Designing a minibinder against a Gallaecimonas STAS domain

How can a small protein grip a surface that is partly oily and partly charged? This site, on a STAS domain-containing protein from Gallaecimonas, mixes nonpolar helix faces with acidic and basic side chains. A binder has to cover the former without stranding the latter away from water or a partner. All structures and binding effects here are inferred by computation, not observed in experiments.

Target sequence: MSLDIRWQSPELQLAGTLDRNTVPGLWQRRASFVGLKTLAVNGLDKVDTAGLAVLLDLCERYPEVRVTGASERLKKLAELGDLEDILPIEHS

Starting binder, a helical protein of 83 residues: EIEYLKEIADRWIKVFEEDLKEYGEKDPEKIVKEAKKYMLEVIEEKVKKGKVDSKKIRKYILKYFRAYFAGNPEEVIKEILNQ

Folding the sequences together gives this model.
Amino acid sequence: MSLDIRWQSPELQLAGTLDRNTVPGLWQRRASFVGLKTLAVNGLDKVDTAGLAVLLDLCERYPEVRVTGASERLKKLAELGDLEDILPIEHS
Amino acid sequence: EIEYLKEIADRWIKVFEEDLKEYGEKDPEKIVKEAKKYMLEVIEEKVKKGKVDSKKIRKYILKYFRAYFAGNPEEVIKEILNQ
């Protein structure tokens, strides 16, 4: 289980698994992405409730961010909580 | 409004319990029972005081799940109750 975090300002690329084992590392670095505008999650193979929560933490910290490449699983998780108006998923 | 937010919390509790079982947690029912208690307390407190911001409450419910693994759940609860 691993998460690859690639910061190339203003884009943050996440790949691999975002769950209880990897969320702490991303959360610890949450303030390090100054200027974040694109949160690219097309490389995430697994995301759970803790993973969704840390993504929302990032969106709250960086209010201009848009989320790209969201999987159908991630979109379904967001729908369960009516989070579509909070999670800025880019639909194109 | 209070019933809507309680329904949202219920959906998240079920998904969170499934995640805990997949992680191999020994007592997922105890963990979700505590989580449900705190979520209901937050919802009732905010609705009772007329401070209902549905987006903030839904976001804080989810922050509780992250804080269980990264951070401190009690601090998340204190944070929203002090708004």
């Amino acid at each position: 289980m691993s998460l690859d975090i690639r910061w190339q300002s203003p884009e943050l690329q996440l790949a691999g698994t975002l769950d209880r084992n990897t969320v702490p590392g991303l959360w610890q670095r949450r303030a390090s992405f100054v200027g974040l505008k694109t949160l690219a999650v097309n490389g995430l193979d697994k995301v759970d409730t803790a993973g969704l929560a840390v993504l929302l933490d990032l969106c709250e910290r960086y209010p201009e961010v848009r989320v790209t490449g969201a999987s159908e699983r991630l979109k379904k998780l967001a729908e369960l909580g009516d989070l579509e108006d909070i999670l800025p998923i880019e639909h194109s | 409004e209070i019933e809507y937010l309680k329904e949202i919390a219920d959906r998240w509790i079920k998904v969170f319990e499934e995640d805990l079982k997949e992680y191999g947690e020994k007592d997922p029912e105890k963990i979700v029972k505590e989580a449900k208690k705190y979520m209901l307390e937050v919802i009732e407190e905010k609705v009772k005081k007329g401070k209902v911001d549905s987006k903030k409450i839904r976001k804080y419910i989810l922050k509780y799940f992250r804080a269980y693994f990264a951070g401190n759940p009690e601090e998340v609860i204190k944070e929203i109750l002090n708004q």

Each round edits the binder and compares the result with the reference, the best design so far. The starting binder is the first reference.

Problem 1. What does Lys55Arg/Leu62Met do in helix 3?

Solution. The pair is computed to be favorable and becomes the reference. Met62 keeps leucine's contacts with the target's Leu52, Ala53 and Leu56 and also reaches its Leu83, as a flexible, unbranched nonpolar chain can. Arg55 still lies against target Ile86 and now hydrogen-bonds to the backbone of target Asp85. Either edit could supply the gain.

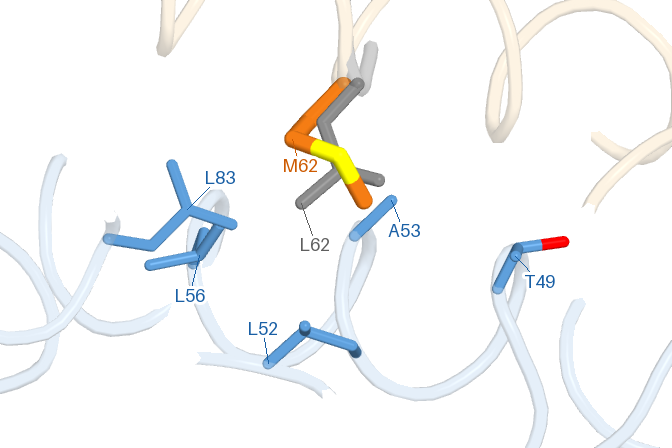
Leu62Met beside target Thr49, Leu52, Ala53, Leu56 and Leu83, with the old side chain gray, the new one orange and target residues blue. In every panel, a dashed line is a polar contact in that particular model; some don't hold up in repeat predictions, and the text doesn't count them.

Problem 2. How does Glu25Ile/Arg58Lys, in a loop and helix 3, compare?

Solution. The computed effect is neutral, so the reference stands. Ile25 gives up a salt bridge to target Arg20 and only grazes it. Lys58 preserves arginine's salt bridge to target Asp85 and its hydrogen bond to the backbone of target Asp82. This suggests that either positive residue can serve at 58.

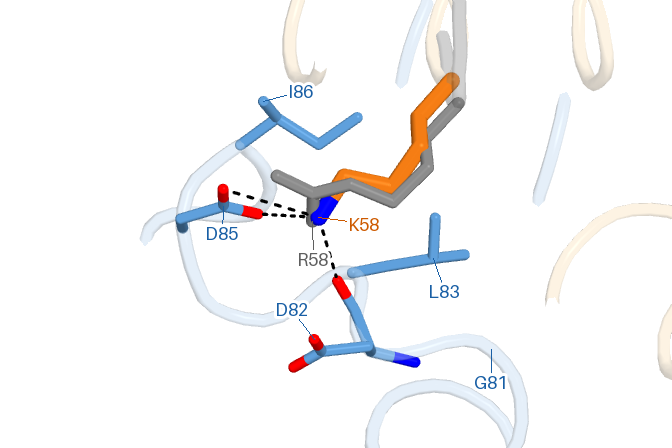
Arg58Lys with target Asp82, Leu83, Asp85 and Ile86.

Problem 3. What follows from Arg66Lys/Phe69Met, late in helix 3?

Solution. These edits are computed to be unfavorable and are dropped. Lys66 retains the salt bridge to target Asp57 but loses contact with target Ala53. Met69 touches the target's Arg20 and Ala50, as phenylalanine did, while binder Ala70 leaves the target's Pro24 and Trp27. Keeping the charge at 66 does not guarantee the same fit.

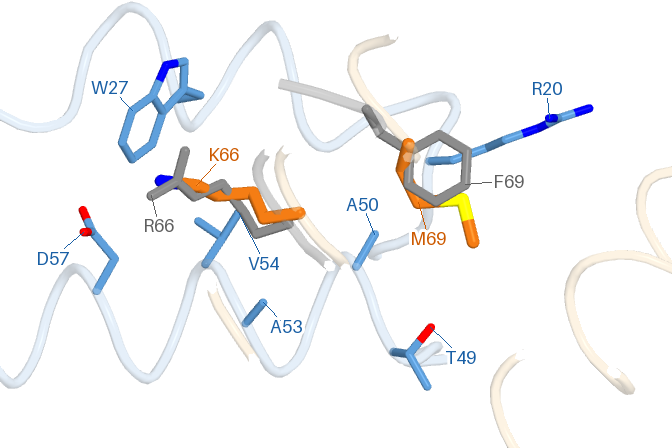
Arg66Lys/Phe69Met among target Arg20, Trp27, Ala50, Ala53, Val54 and Asp57.

Problem 4. What if two charged residues turn nonpolar, with Glu25Phe/Arg66Leu?

Solution. The result is computed to be unfavorable, and the reference is unchanged. Phe25 rests on target Arg20, and Leu66 on the target's Trp27, Val54 and Asp57, but neither can form its predecessor's salt bridge. Covering charges without pairing them is a plausible cost.

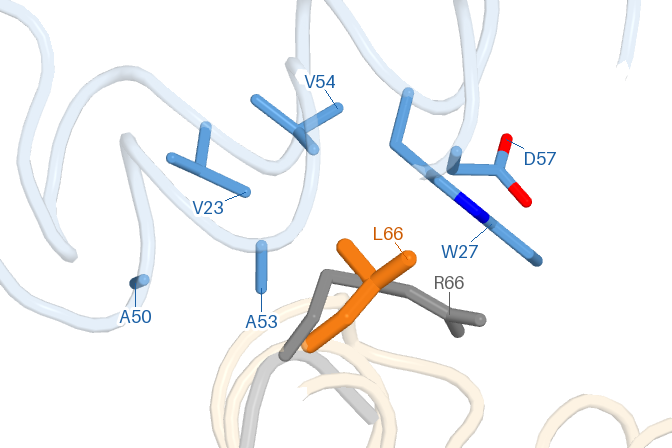
Arg66Leu near target Trp27, Ala53, Val54 and Asp57.

Problem 5. What comes of Trp12Lys/Met62Leu, in helices 1 and 3?

Solution. This combination is computed to be strongly unfavorable and is discarded. The binder can no longer be placed reliably on the target. Trp12 had covered the target's Thr49, Leu52, Leu77, Gly81 and Leu83. Since the starting design accommodates Leu62, the likelier culprit is a lysine charge on this largely nonpolar patch.

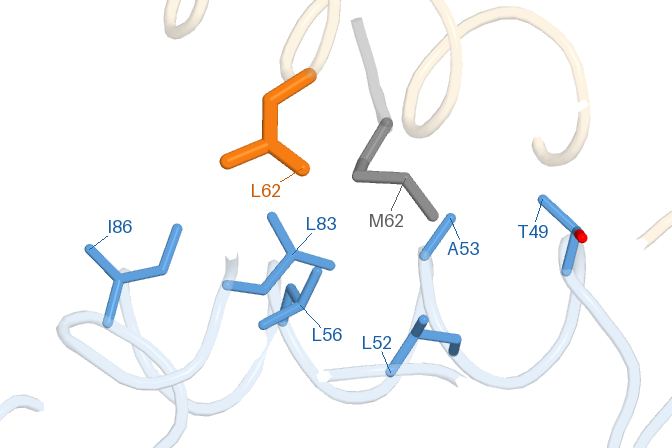
Met62Leu with target Leu52, Ala53, Leu56 and Leu83.

Problem 6. How does Ile31Gln/Phe69Ala, in helices 2 and 3, fare?

Solution. Computed to be favorable, this pair gives the new reference. Residue 31 makes no lasting target contact before or after. Ala69 stays against target Arg20 and trades the target's Ala50 for its Val23. Binder Ala70 loses its contacts, but binder Arg11 gains a salt bridge to target Asp82. A smaller residue at 69 may let the binder settle differently, though Gln31 could contribute indirectly.

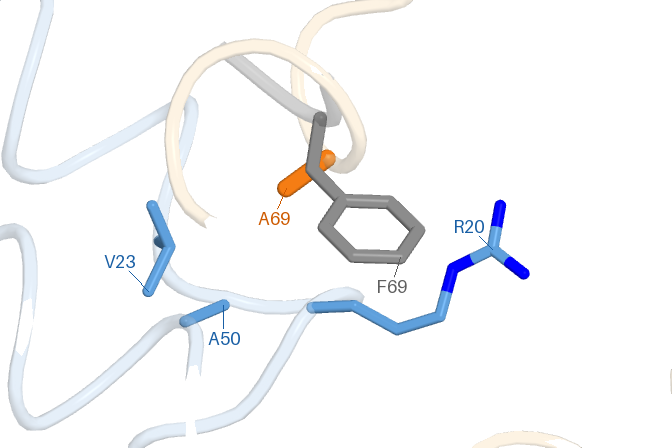
Phe69Ala beside target Arg20, Val23 and Ala50.

Problem 7. What is the effect of Val15Ala/Phe16Tyr/Ala70Met, in helix 1 and the loop after helix 3?

Solution. Together they are computed to be unfavorable, and none is kept. Val15 packed against the target's Thr49 and Leu80, which Ala15 only brushes. Residue 16 just skims target Thr49 in either form. Met70 reaches the target's Pro24 and Trp27, but binder Tyr68 loses its hydrogen bond and packing with target Arg20. The losses may outweigh the added contact.

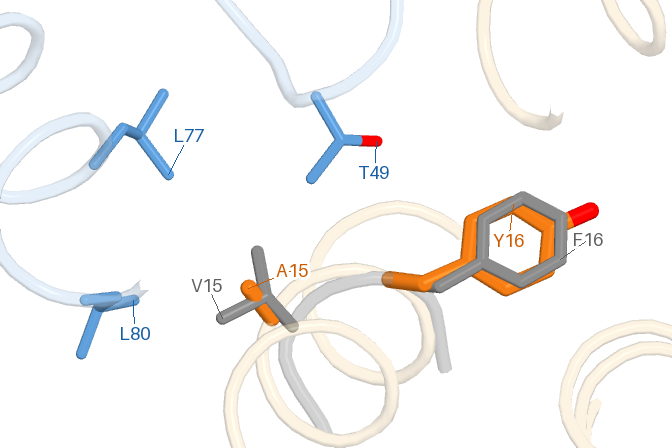
Val15Ala/Phe16Tyr with target Thr49, Leu77 and Leu80.

Problem 8. Where does Trp12Leu/Arg55Lys/Met62Asp lead?

Solution. The trio is computed to be strongly unfavorable, so the reference holds. No dependable bound arrangement emerges. Lys55 was present at the start, but Leu12 shrinks a large side chain, and Asp62 puts a charge where methionine met the target's Leu52, Leu56 and Leu83. Burying a carboxylate is usually costly, although this round cannot separate the causes.

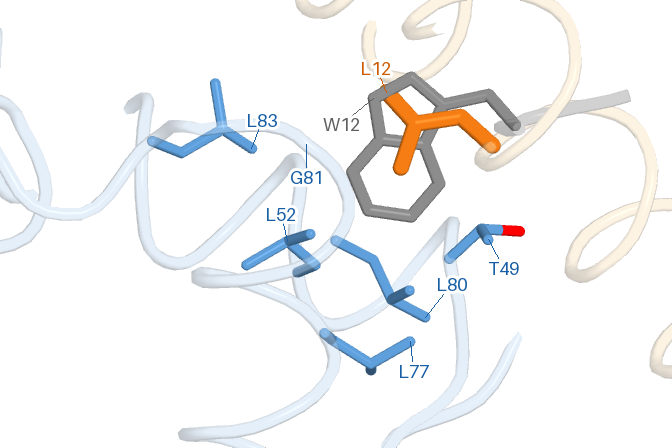
Trp12Leu with target Thr49, Leu52, Leu77, Leu80, Gly81 and Leu83.

Problem 9. What happens with Glu22Arg/Arg58Leu, in helices 1 and 3?

Solution. The change is computed to be unfavorable and is set aside. Glu22 paired with target Lys46, whereas Arg22 brings a like charge near the target's Lys46 and Arg73. Leu58 touches target Leu83 but gives up the salt bridge to target Asp85 and the hydrogen bond to the backbone of target Asp82. Both edits appear to worsen the charge match.

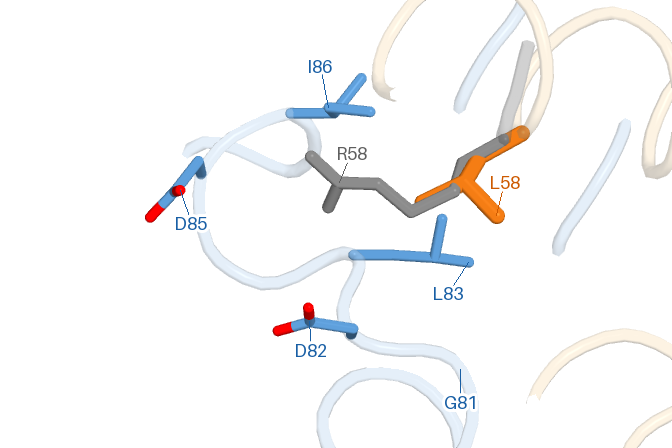
Arg58Leu near target Asp82, Leu83 and Asp85.

Problem 10. What do the larger side chains of Val15Leu/Met62Trp bring?

Solution. They are computed to be unfavorable and are not adopted. Trp62 keeps methionine's partners and adds target Thr49, while Leu15 shifts from the target's Thr49 and Leu80 to its Leu77. Binder Trp12 loses target Thr49, and binder Arg11 loses its salt bridge. The extra bulk may displace neighbors.

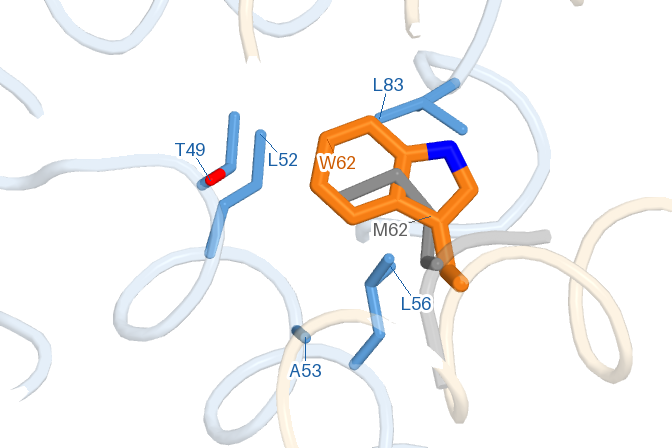
Met62Trp against target Thr49, Leu52, Ala53, Leu56 and Leu83.

Problem 11. How does helix 3 respond to Lys63Ser/Arg66His?

Solution. An unfavorable outcome is computed, leaving the reference in place. Lys63 formed salt bridges with the target's Asp57 and Glu60, while short Ser63 makes no steady contact. His66 packs against the target's Trp27 and Val54 but lacks arginine's bridge to its Asp57. This acidic patch probably needs long, positive partners.

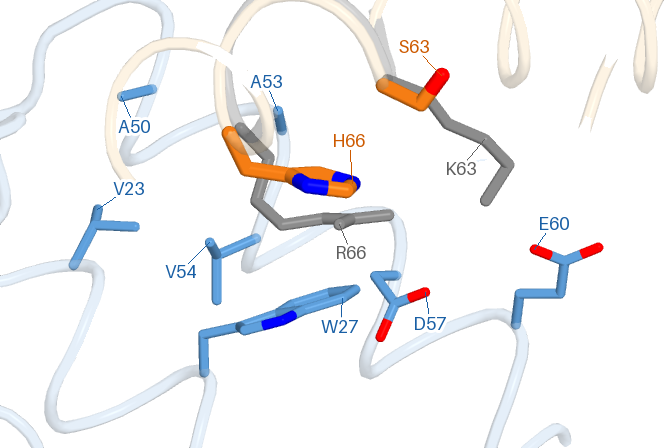
Lys63Ser/Arg66His with target Trp27, Val54, Asp57 and Glu60.

Problem 12. What about Arg66Met/Tyr68Arg, in the same helix?

Solution. This pair is computed to be unfavorable and goes no further. Met66 spreads across the target's Trp27, Ala53, Val54 and Asp57, but cannot pair with the aspartate's charge. Tyr68 packed against target Arg20 and hydrogen-bonded to it, whereas Arg68 has no stable target contact, perhaps because the two arginines repel.

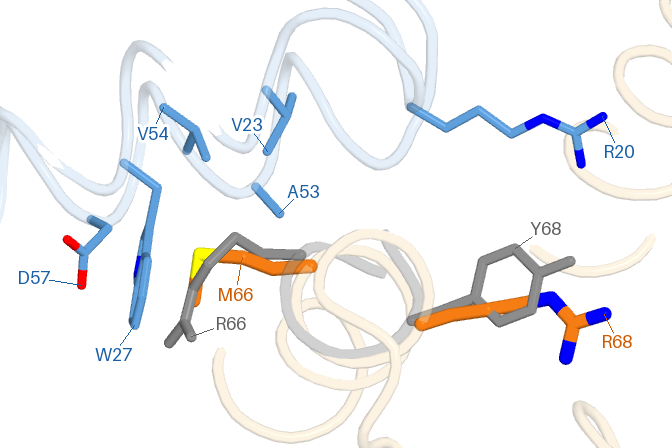
Arg66Met/Tyr68Arg near target Arg20, Trp27, Ala53, Val54 and Asp57.

Problem 13. What does Arg66Asn/Ala69Phe do?

Solution. It is computed to be strongly unfavorable, and the reference remains. Asn66 hydrogen-bonds to the backbone of the target's Ala53 and Val54, but target Asp57 loses its salt bridges to both binder 66 and binder Lys63. Phe69 returns to target Ala50 and leaves target Val23. Lost charge pairing and restored bulk may both contribute.

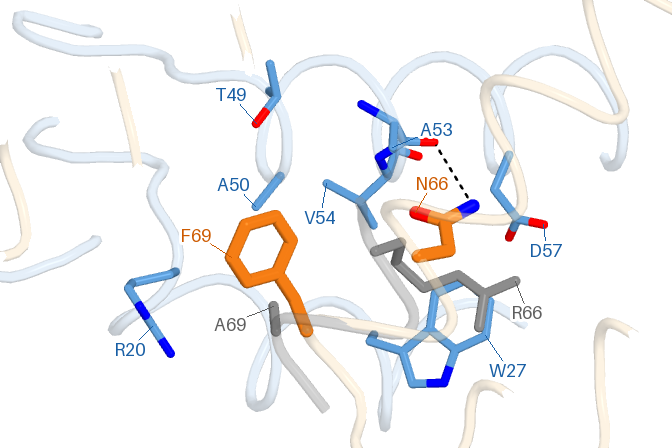
Arg66Asn/Ala69Phe among target Arg20, Trp27, Ala50, Ala53, Val54 and Asp57.

Problem 14. What results from Trp12Leu/Tyr23Leu/Leu40Tyr, in helices 1 and 2?

Solution. The set is computed to be strongly favorable and becomes the reference. Of tryptophan's broad footprint, Leu12 keeps only target Gly81. Leu23 stays on target Arg20, giving up a hydrogen bond to the target's Asp48 and gaining contact with its Asp19. Residue 40 has no steady target contact in either form.

At the other end of the site, binder Ala70 regains the target's Pro24 and Trp27 and adds a backbone hydrogen bond to the latter. The binder may be seated better overall, but the contacts do not explain so large a gain or single out an edit. Because Leu12 is tolerated here, Asp62 becomes the main suspect in round 8.

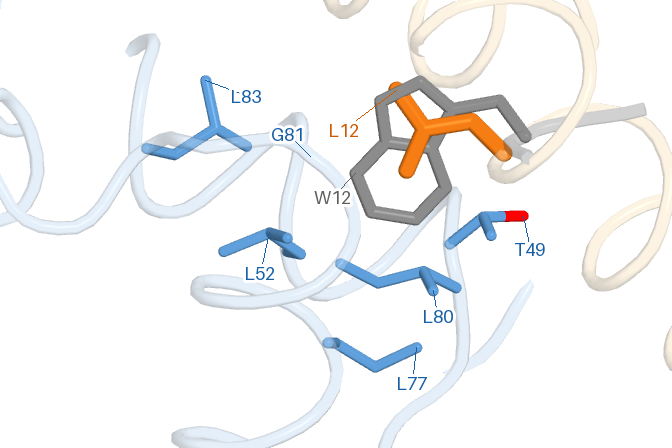
Trp12Leu beside target Thr49, Leu52, Leu77, Leu80, Gly81 and Leu83.

Problem 15. How does Val15Ala/Phe16Tyr/Ala70Met behave on this reference?

Solution. Again the edits are computed to be unfavorable and are left out. Ala15 loosens the packing on target Thr49, and Tyr16 makes only glancing contact. Met70 touches the target's Pro24 and Trp27, as alanine already did, but without the backbone hydrogen bond. Binder Tyr68 also loses its hydrogen bond to target Arg20, so the added bulk seems to buy little.

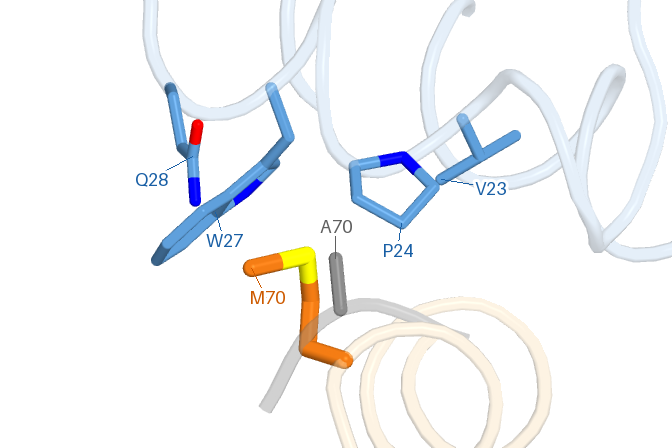
Ala70Met with target Val23, Pro24, Trp27 and Gln28.

Problem 16. What if both alanines at the end of helix 3 grow, with Ala69Leu/Ala70Lys?

Solution. The effect is computed to be strongly unfavorable, and both alanines stay. Leu69 keeps target Val23 but exchanges the target's Arg20 for its Pro24. Lys70 loses alanine's hold on the target's Pro24 and Trp27, and binder Lys63 loses its salt bridges. Larger side chains may prevent this end of the helix from sitting close.

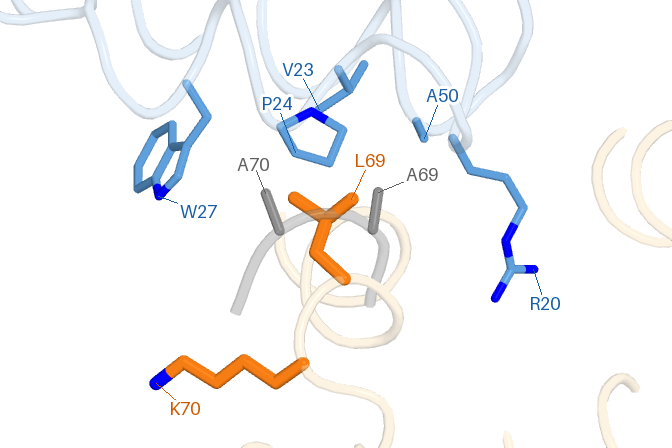
Ala69Leu/Ala70Lys near target Arg20, Val23, Pro24 and Trp27.

Problem 17. What does Phe16Tyr/Glu74Pro change, in helices 1 and 4?

Solution. These edits are computed to be unfavorable, so the reference is retained. Residue 16 still only skims target Thr49, and residue 74 has no steady target contact either way. Elsewhere, binder Glu25 and Lys63 lose their salt bridges, though binder Arg66 gains one with target Glu60. Local contacts do not explain the result; the new hydroxyl or the proline might disturb the binder's own fold.

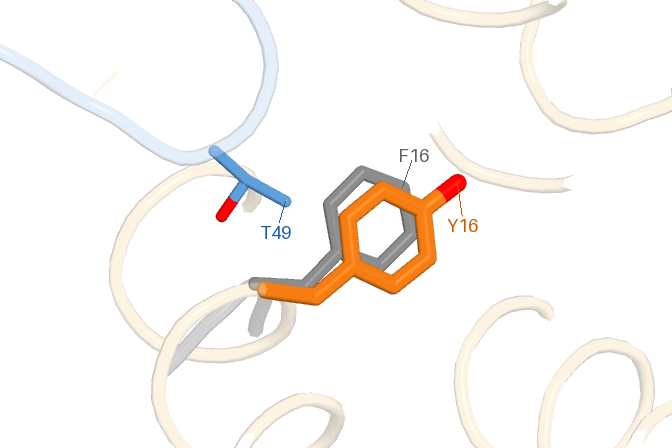
Phe16Tyr beside target Thr49.

The best design overall comes from round 14 and carries Trp12Leu/Tyr23Leu/Ile31Gln/Leu40Tyr/Lys55Arg/Leu62Met/Phe69Ala. It is computed to be strongly favorable relative to the start, and its interface is predicted with confidence.

Final binder: EIEYLKEIADRLIKVFEEDLKELGEKDPEKQVKEAKKYMYEVIEEKVKKGKVDSRKIRKYIMKYFRAYAAGNPEEVIKEILNQ

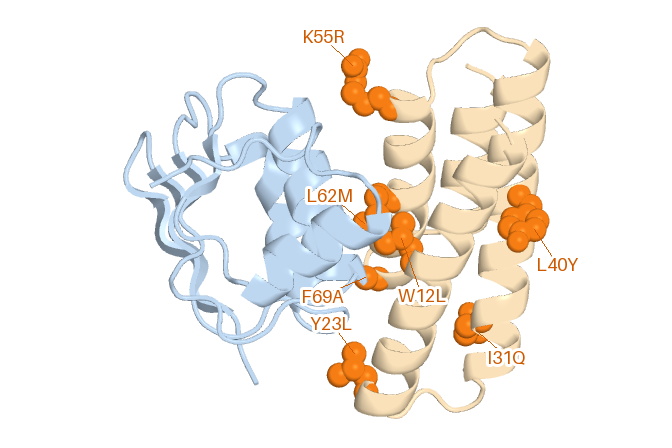
The final complex, with the target pale blue, the binder pale orange and side chains that differ from the start as orange spheres.

What does this target want from a binder? Since the edits came in groups, the lessons for single positions are inferences. The predictions favor a nonpolar center of moderate bulk: binder Met62 on the target's Leu52, Ala53, Leu56 and Leu83, binder Val15 and Phe65 on its Thr49, and binder Ile8 and Leu12 on its Gly81. Small alanines at binder 69 and 70 suit the surface around the target's Val23, Pro24 and Trp27.

Around that center, the predictions favor matched polar partners. Binder 58 takes arginine or lysine for target Asp85, with Arg55 nearby on target Ile86, and binder Lys63 pairs with the target's Asp57 and Glu60. Binder Arg66 both packs on target Trp27 and bridges to target Asp57, and every design replacing it fares worse. Target Arg20 is met by binder Leu23, Tyr68 and the apparently more dispensable Glu25, while binder Arg11 and Asp19 hydrogen-bond to the target's Leu80 backbone and Thr49, respectively.

The predictions weigh against charge at binder 12 or 62, positive residues at 22 or 68, larger side chains at 69 and 70, and giving up the salt bridges of helix 3 for extra nonpolar contact.